Reading side-chain swaps in a minibinder for a YchJ family protein

The starting design is a 93-residue minibinder that rests its second and third helices against a YchJ family protein from the Alteromonas/Salinimonas group. All structures and outcomes here are computed, and none has been checked by experiment.

Target sequence: MRCYCCSSLLYADCCEPIVDKHEAASTAEALMRSRFTAYCLQKYQYIVDTYSADERAGLIAEDIAKSAADTRWFALNINETNTAAQTVEFSAFFFEKNKTGKLHETSEFVLENNQWRYRSGTIHNDSGMMKIGRNDPCPCLSNKKFKQCCAQTK

Starting binder: QKISFDGLIIILDEKAKNKEGEEVEIRFKVVEPVSIFLINFEAFRRELLKKLRELVKKVVAEEERKKVMKEFSKEAPKLVEKLKKLFEEKEKQ

In silico complex, binder last:
């Protein structure tokens, strides 16, 4: 099956080894993609475990599950990676009830014991509820129209 | 949608060192307006903690910040649950 993170790779060759088989992400982008996939799969302990040490304190998976319960992530676009700054800028698309939304974020990552970890992110002002045209290219990058792709999974 | 707080009072019954090195009981009153976009509740939880961390950097000694933020990480989900209930009640009206 195609990876949830909307890469051109199969799930088994992209996020599955990292999320389910505990392989280390090779880049900040790979970690970011794996965390998006974990949100899609409701694997919230993975979200806790992949925060940087400073940011992890006090977080438990149950709390993330409660705050995330009404949101279903369906597409991810990587806008830019910056290796020197250790940042990834992305747009993540979600359904909430019958509405569509976008989270546009520049995320910071750090290496801890040679493993990538998520530190924090800056959310851009164009984030929020939005409309995607039925005939627009699907944000999942399938090269299909939205109405023939992710809109059917609402 | 943006959620604004006009005097959010956050009381932390925790001991930490102030910038002068004295041990103090931290009881926060946030008297400044705080606004957070409600994109979804998970993003809200993250943004709340980010703003709380910024406040902690202003008043708490660096070596105590992790302890204080650990307590705020426990309190932030409680606020999220309150907001979810309030929005659910408003929708039923």
């Amino acid at each position: 099956m195609r990876c949830y993170c909307c890469s051109s790779l199969l799930y088994a060759d992209c996020c599955e080894p990292i999320v389910d088989k505990h392989e280390a992400a090779s880049t900040a982008e790979a970690l970011m993609r794996s965390r998006f996939t974990a949100y899609c799969l409701q694997k919230y302990q993975y979200i806790v475990d992949t925060y940087s040490a400073d940011e992890r304190a006090g977080l438990i998976a149950e709390d993330i599950a409660k705050s995330a319960a009404d949101t279903r992530w369906f597409a991810l676009n990587i806008n830019e990676t910056n290796t020197a700054a250790q940042t990834v800028e992305f747009s993540a698309f979600f359904f909430e009830k019958n509405k569509t939304g976008k989270l546009h974020e520049t995320s910071e990552f750090v290496l801890e014991n040679n493993q990538w970890r998520y530190r924090s992110g800056t959310i851009h002002n164009d984030s929020g509820m939005m409309k995607i045209g039925r005939n627009d290219p699907c944000p999942c990058l399938s090269n299909k129209k939205f109405k023939q792709c992710c809109a059917q999974t609402k | 949608q943006k959620i604004s707080f006009d005097g959010l009072i956050i009381i932390l019954d925790e001991k930490a060192k102030n910038k002068e090195g004295e041990e103090v009981e931290i009881r926060f009153k946030v008297v400044e307006p705080v606004s957070i976009f409600l994109i979804n509740f998970e993003a809200f939880r993250r943004e709340l903690l980010k703003k709380l961390r910024e406040l902690v950097k202003k008043v708490v000694a660096e070596e105590e910040r992790k302890k204080v933020m650990k307590e705020f990480s426990k309190e932030a989900p409680k606020l999220v649950e309150k907001l979810k209930k309030l929005f659910e009640e408003k929708e039923k009206q």

Binder I39, in the first helix, lies against target F94, L103, I123, S127 and G128. Along the second helix, binder E42 hydrogen-bonds to target Y39 and S67, while binder R46 and R53 form salt bridges with target E105 and E55, respectively. The third helix runs past the target from A57 to S67. Each trial makes swaps in the binder and is compared with the working design, the best one so far.

What does I39V+R45L+K84Y do to the starting design? Computed binding goes far down, and the model cannot place the binder reliably. Valine shortens the side chain facing target F94 and L103, leucine removes a charge beside target S67, and tyrosine replaces a lysine that hydrogen-bonds to the backbone of target K66. Any of these could be responsible.

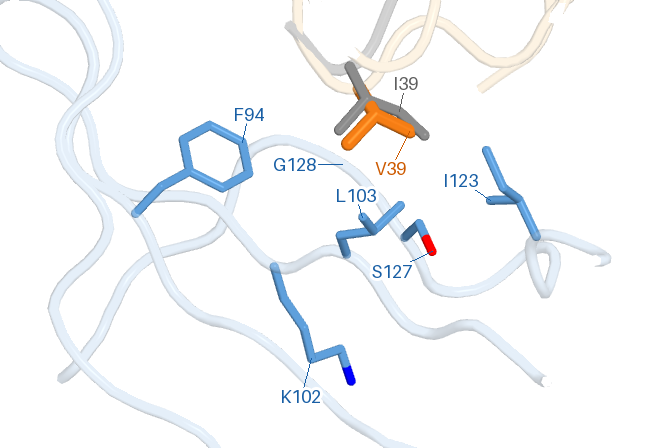
I39V is shown near target F94, L103 and I123, with the old side chain gray, the new one orange and target residues blue. In every panel, a dashed line is a polar contact in that particular model; the text goes by what most predictions agree on, which may be fewer bonds.

How does F41L+R45K+K74L compare? It scores below the working design. The new leucines settle against target S67 and G58, which their predecessors only graze, but K45 merely brushes target S67, where arginine sits snugly. Binder I39 also leaves target L103, and binder N40 trades target F94 for T71 and W73. The losses may outweigh the gains, though no swap is isolated.

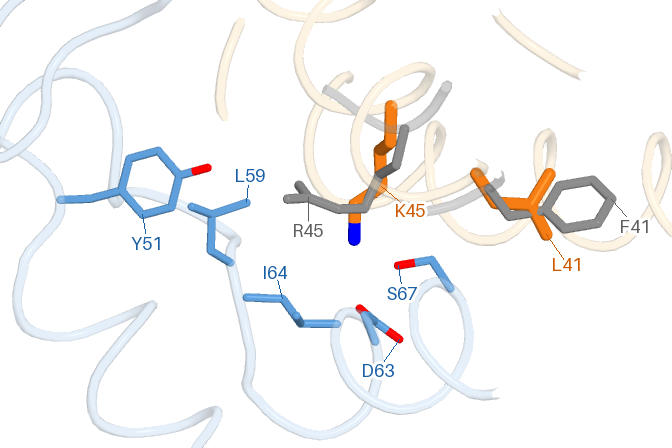
R45K and F41L are shown with target D63, I64 and S67.

What happens with E42Q alone? The swap is computed to be strongly unfavorable, leaving no trustworthy pose. Binder E42 lies against target Y39, S67 and A68 and hydrogen-bonds to the first two. Glutamine has almost the same shape, but it is neutral and replaces an acceptor oxygen with a donor group. This suggests that the site needs the carboxylate itself.

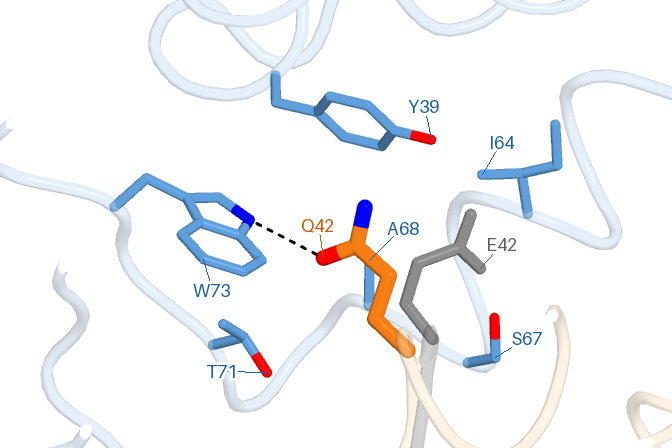
E42Q is shown with target Y39, S67 and A68.

And R45T by itself? Computed binding goes up, and this becomes the working design. Threonine keeps the arginine's contact with target S67 and adds a hydrogen bond to it, plausibly because a short, hydroxyl-bearing side chain suits a nearby serine. Binder F41 also gains contact with target D70 and E96, while binder E42 gives up its hydrogen bonds to target S67.

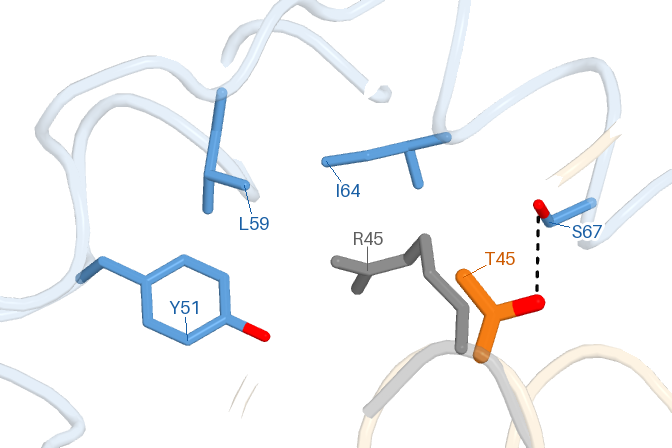
R45T is shown with target L59, I64 and S67.

How does the third helix respond to K66A+S73T+K84E? The variant scores far below the working design and has no dependable pose. Before the swaps, binder K66 touches target A57, binder S73 hydrogen-bonds to target D63, and binder K84 pairs with target D70. A glutamate facing that aspartate could turn attraction into repulsion, but the other swaps may matter as much.

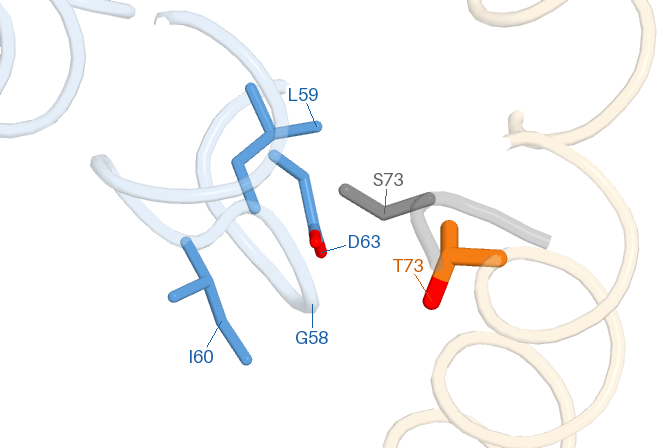
S73T is laid onto the earlier design's pose, with target L59, I60 and D63.

What comes of R46Y+E47Q+K84Y? Computed binding drops sharply, and the binder's position becomes uncertain. In the working design, R46 forms a salt bridge with target E105 and a hydrogen bond with target Y118, E47 rests on target I123, and K84 pairs with target D70. Tyrosine cannot supply either positive charge, a likely cost that cannot be divided among the swaps.

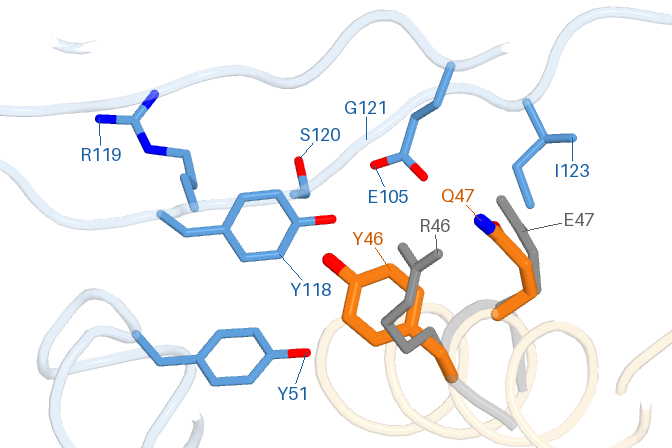
R46Y and E47Q are laid onto the earlier design's pose, with target E105, Y118 and I123.

Where does A43V+T45R+P77V land? It scores above the working design and takes its place. V43 reaches target L103, which alanine hardly meets, and V77 adds target D63 to the proline's contact with target K66. The restored R45 keeps a hydrogen bond to target S67 and also touches target I64. Valine's extra nonpolar bulk plausibly improves the fit, although neither valine can be credited separately.

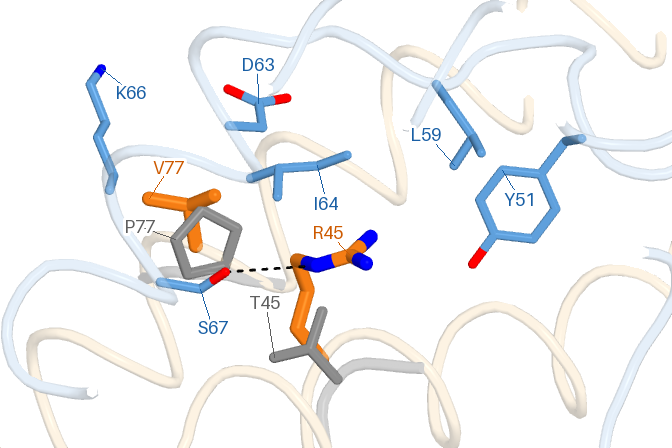
T45R and P77V are shown with target D63, I64, K66 and S67.

What is the effect of I36M+E47Q+K50R? The combination is computed to be strongly unfavorable, and the binder shifts on the target. M36 only skims target I123, against which isoleucine fits closely, while Q47 keeps its contact there. R50 lies on target S120 instead of making the lysine's hydrogen bond to the backbone of target G121. Loosening the hold on this strand may explain the shift.

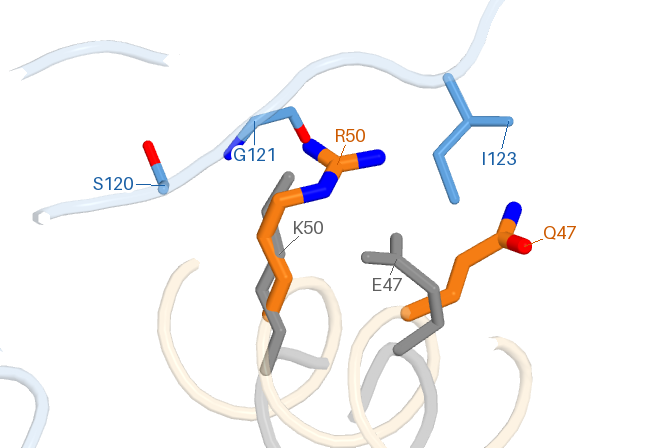
K50R and E47Q are shown with target S120, G121 and I123.

What does I39L do on its own? Computed binding goes down. Isoleucine contacts target F94 and S127, whereas leucine rests on target G128, and binder I36 slips off target I123. The two side chains are equal in size but branch at different carbons, so the loss probably reflects how leucine is seated in this particular design.

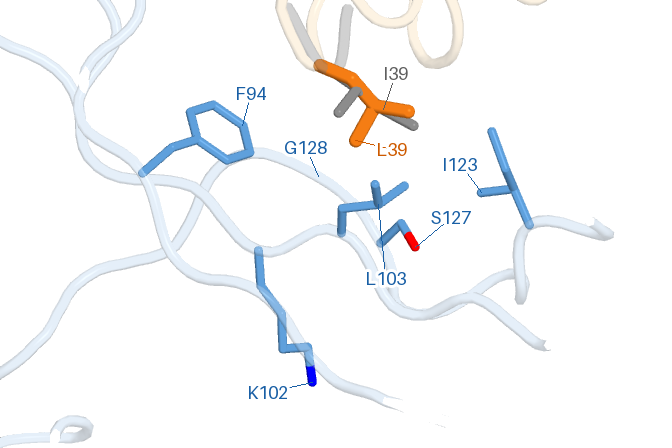
I39L is shown with target F94, S127 and G128.

How does F41K fare? It scores about level with the working design, which stays in place. Phenylalanine only lightly touches target S67 and E96, while lysine lies along E96 and forms a salt bridge with it. Meanwhile, binder I39 loses target F94 and binder I36 loses target I123, so the new charge pair may simply offset lost packing.

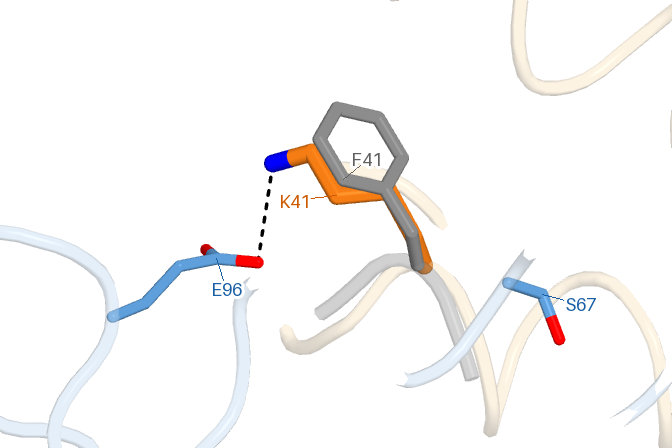
F41K is shown with target S67 and E96.

What about F41K+E42Q+E47I? Computed binding falls steeply, with no credible pose. The swaps alter binder residues that face target E96, Y39 and I123, respectively. Since F41K alone makes little difference and E42Q alone is very costly in the starting design, losing the glutamate at 42 is the likeliest cause. The effect of E47I remains unknown.

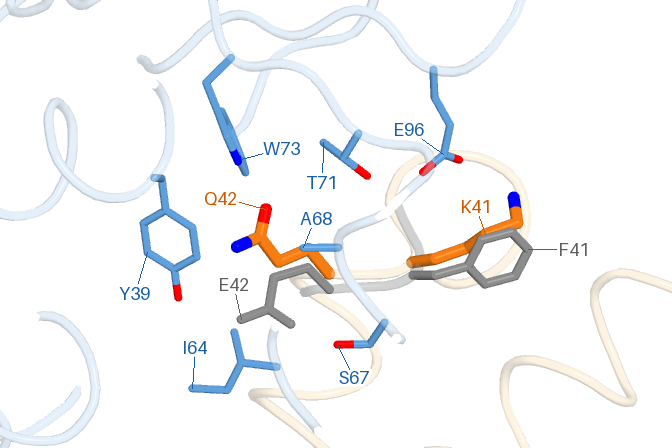
E42Q and F41K are laid onto the earlier design's pose, with target Y39, S67 and E96.

What follows from the single swap R46L? It scores far below the working design, and the model finds no convincing placement. Leucine can make neither the arginine's salt bridge with target E105 nor its hydrogen bond with target Y118. With nothing else changed, this is good evidence that the site favors a long, positively charged hydrogen-bond donor.

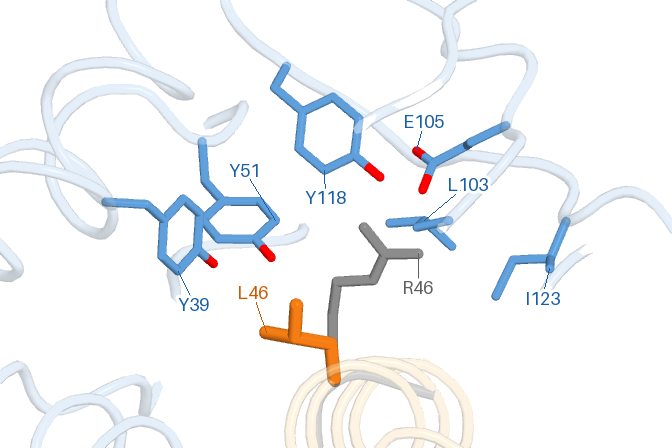
R46L is laid onto the earlier design's pose, with target E105 and Y118.

How does V43I+R46E turn out? It is computed to be highly unfavorable, and the pose is unresolved. Isoleucine enlarges the side chain that meets target L103, and glutamate puts a negative charge where arginine pairs with target E105. Repulsion would fit the other results at binder position 46, though crowding by I43 cannot be excluded.

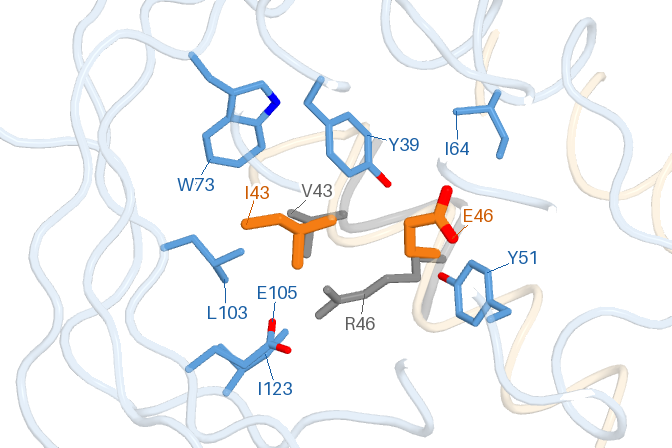
R46E and V43I are laid onto the earlier design's pose, with target L103 and E105.

What does N40L+V77Y+E81Q bring? Computed binding goes down a long way, and no reliable pose emerges. In the working design, N40 sits against target T71 and F94, V77 meets target D63 and K66, and E81 just reaches target K66. Tyrosine may be too bulky, or leucine may suit the loop at 40 poorly, but the trial cannot separate the swaps.

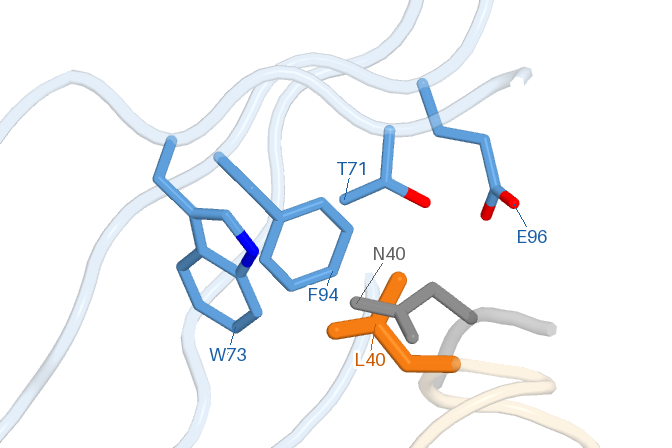
N40L is shown with target T71, F94 and E96.

What happens when L8I+I39L are made together? Computed binding goes up, and both swaps enter the working design. L39 now keeps target F94 and S127 while adding G128. Binder N40 gains hydrogen bonds to target T71 and E96, although binder E42 leaves target Y39. Because I39L alone scores lower, L8I makes the difference here. Binder position 8 has no lasting target contact, so it presumably acts through the binder's own structure.

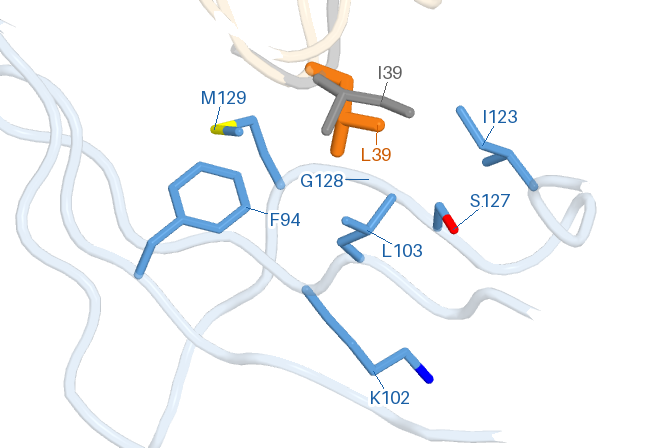
I39L is shown with target F94, S127 and G128.

How does K19L+I26Q affect the design? It scores far below the working design. Neither position touches the target consistently, before or after, yet binder N40 loses its hydrogen bonds to target T71 and E96, and binder F41 loses its backbone bond to E96. The contacts do not reveal why. A polar glutamine replacing isoleucine in a binder strand might disturb the fold.

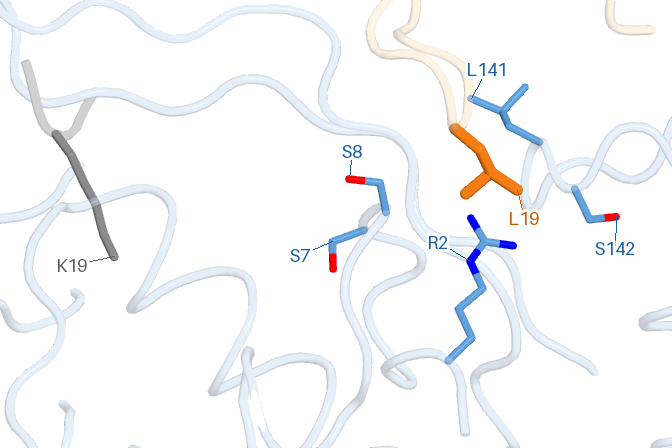
K19L is shown with the old binder laid onto the new pose, along with target R2, S7, S8, L141 and S142.

The best design overall carries L8I+I39L+A43V+P77V, with position 45 back at arginine. Its computed binding is far above that of the start, and its interface is predicted with confidence.

Final binder: QKISFDGIIIILDEKAKNKEGEEVEIRFKVVEPVSIFLLNFEVFRRELLKKLRELVKKVVAEEERKKVMKEFSKEAVKLVEKLKKLFEEKEKQ

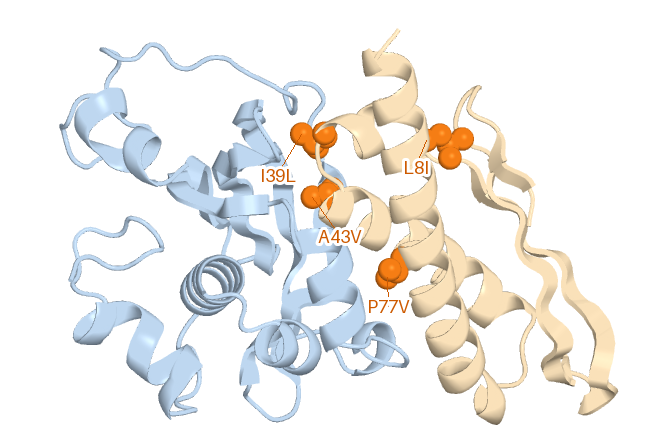
The whole final complex shows the target in pale blue, the binder in pale orange and the side chains that differ from the start as orange spheres.

For this target, the predictions most clearly favor arginine at binder position 46, facing target E105 and Y118, and glutamate at 42, beside target S67 and A68. The glutamate's hydrogen bonds vary among designs, so no one bond explains its importance. The predictions also favor a branched nonpolar residue at 39 against target F94, with leucine preferred only alongside I8, and valines at 43 and 77, tested together, against target L103 and the D63 to K66 stretch. Position 45 accepts threonine or arginine beside target S67, and 41 tolerates phenylalanine or lysine near target E96.

The best design also keeps binder N40 bonded to target T71 and E96, binder K50 to the backbone of target G121, and binder K84 paired with target D70, though none of these positions is tested alone. The predictions argue against removing the charge at 42 or 46, and against assuming that swaps away from the interface are harmless.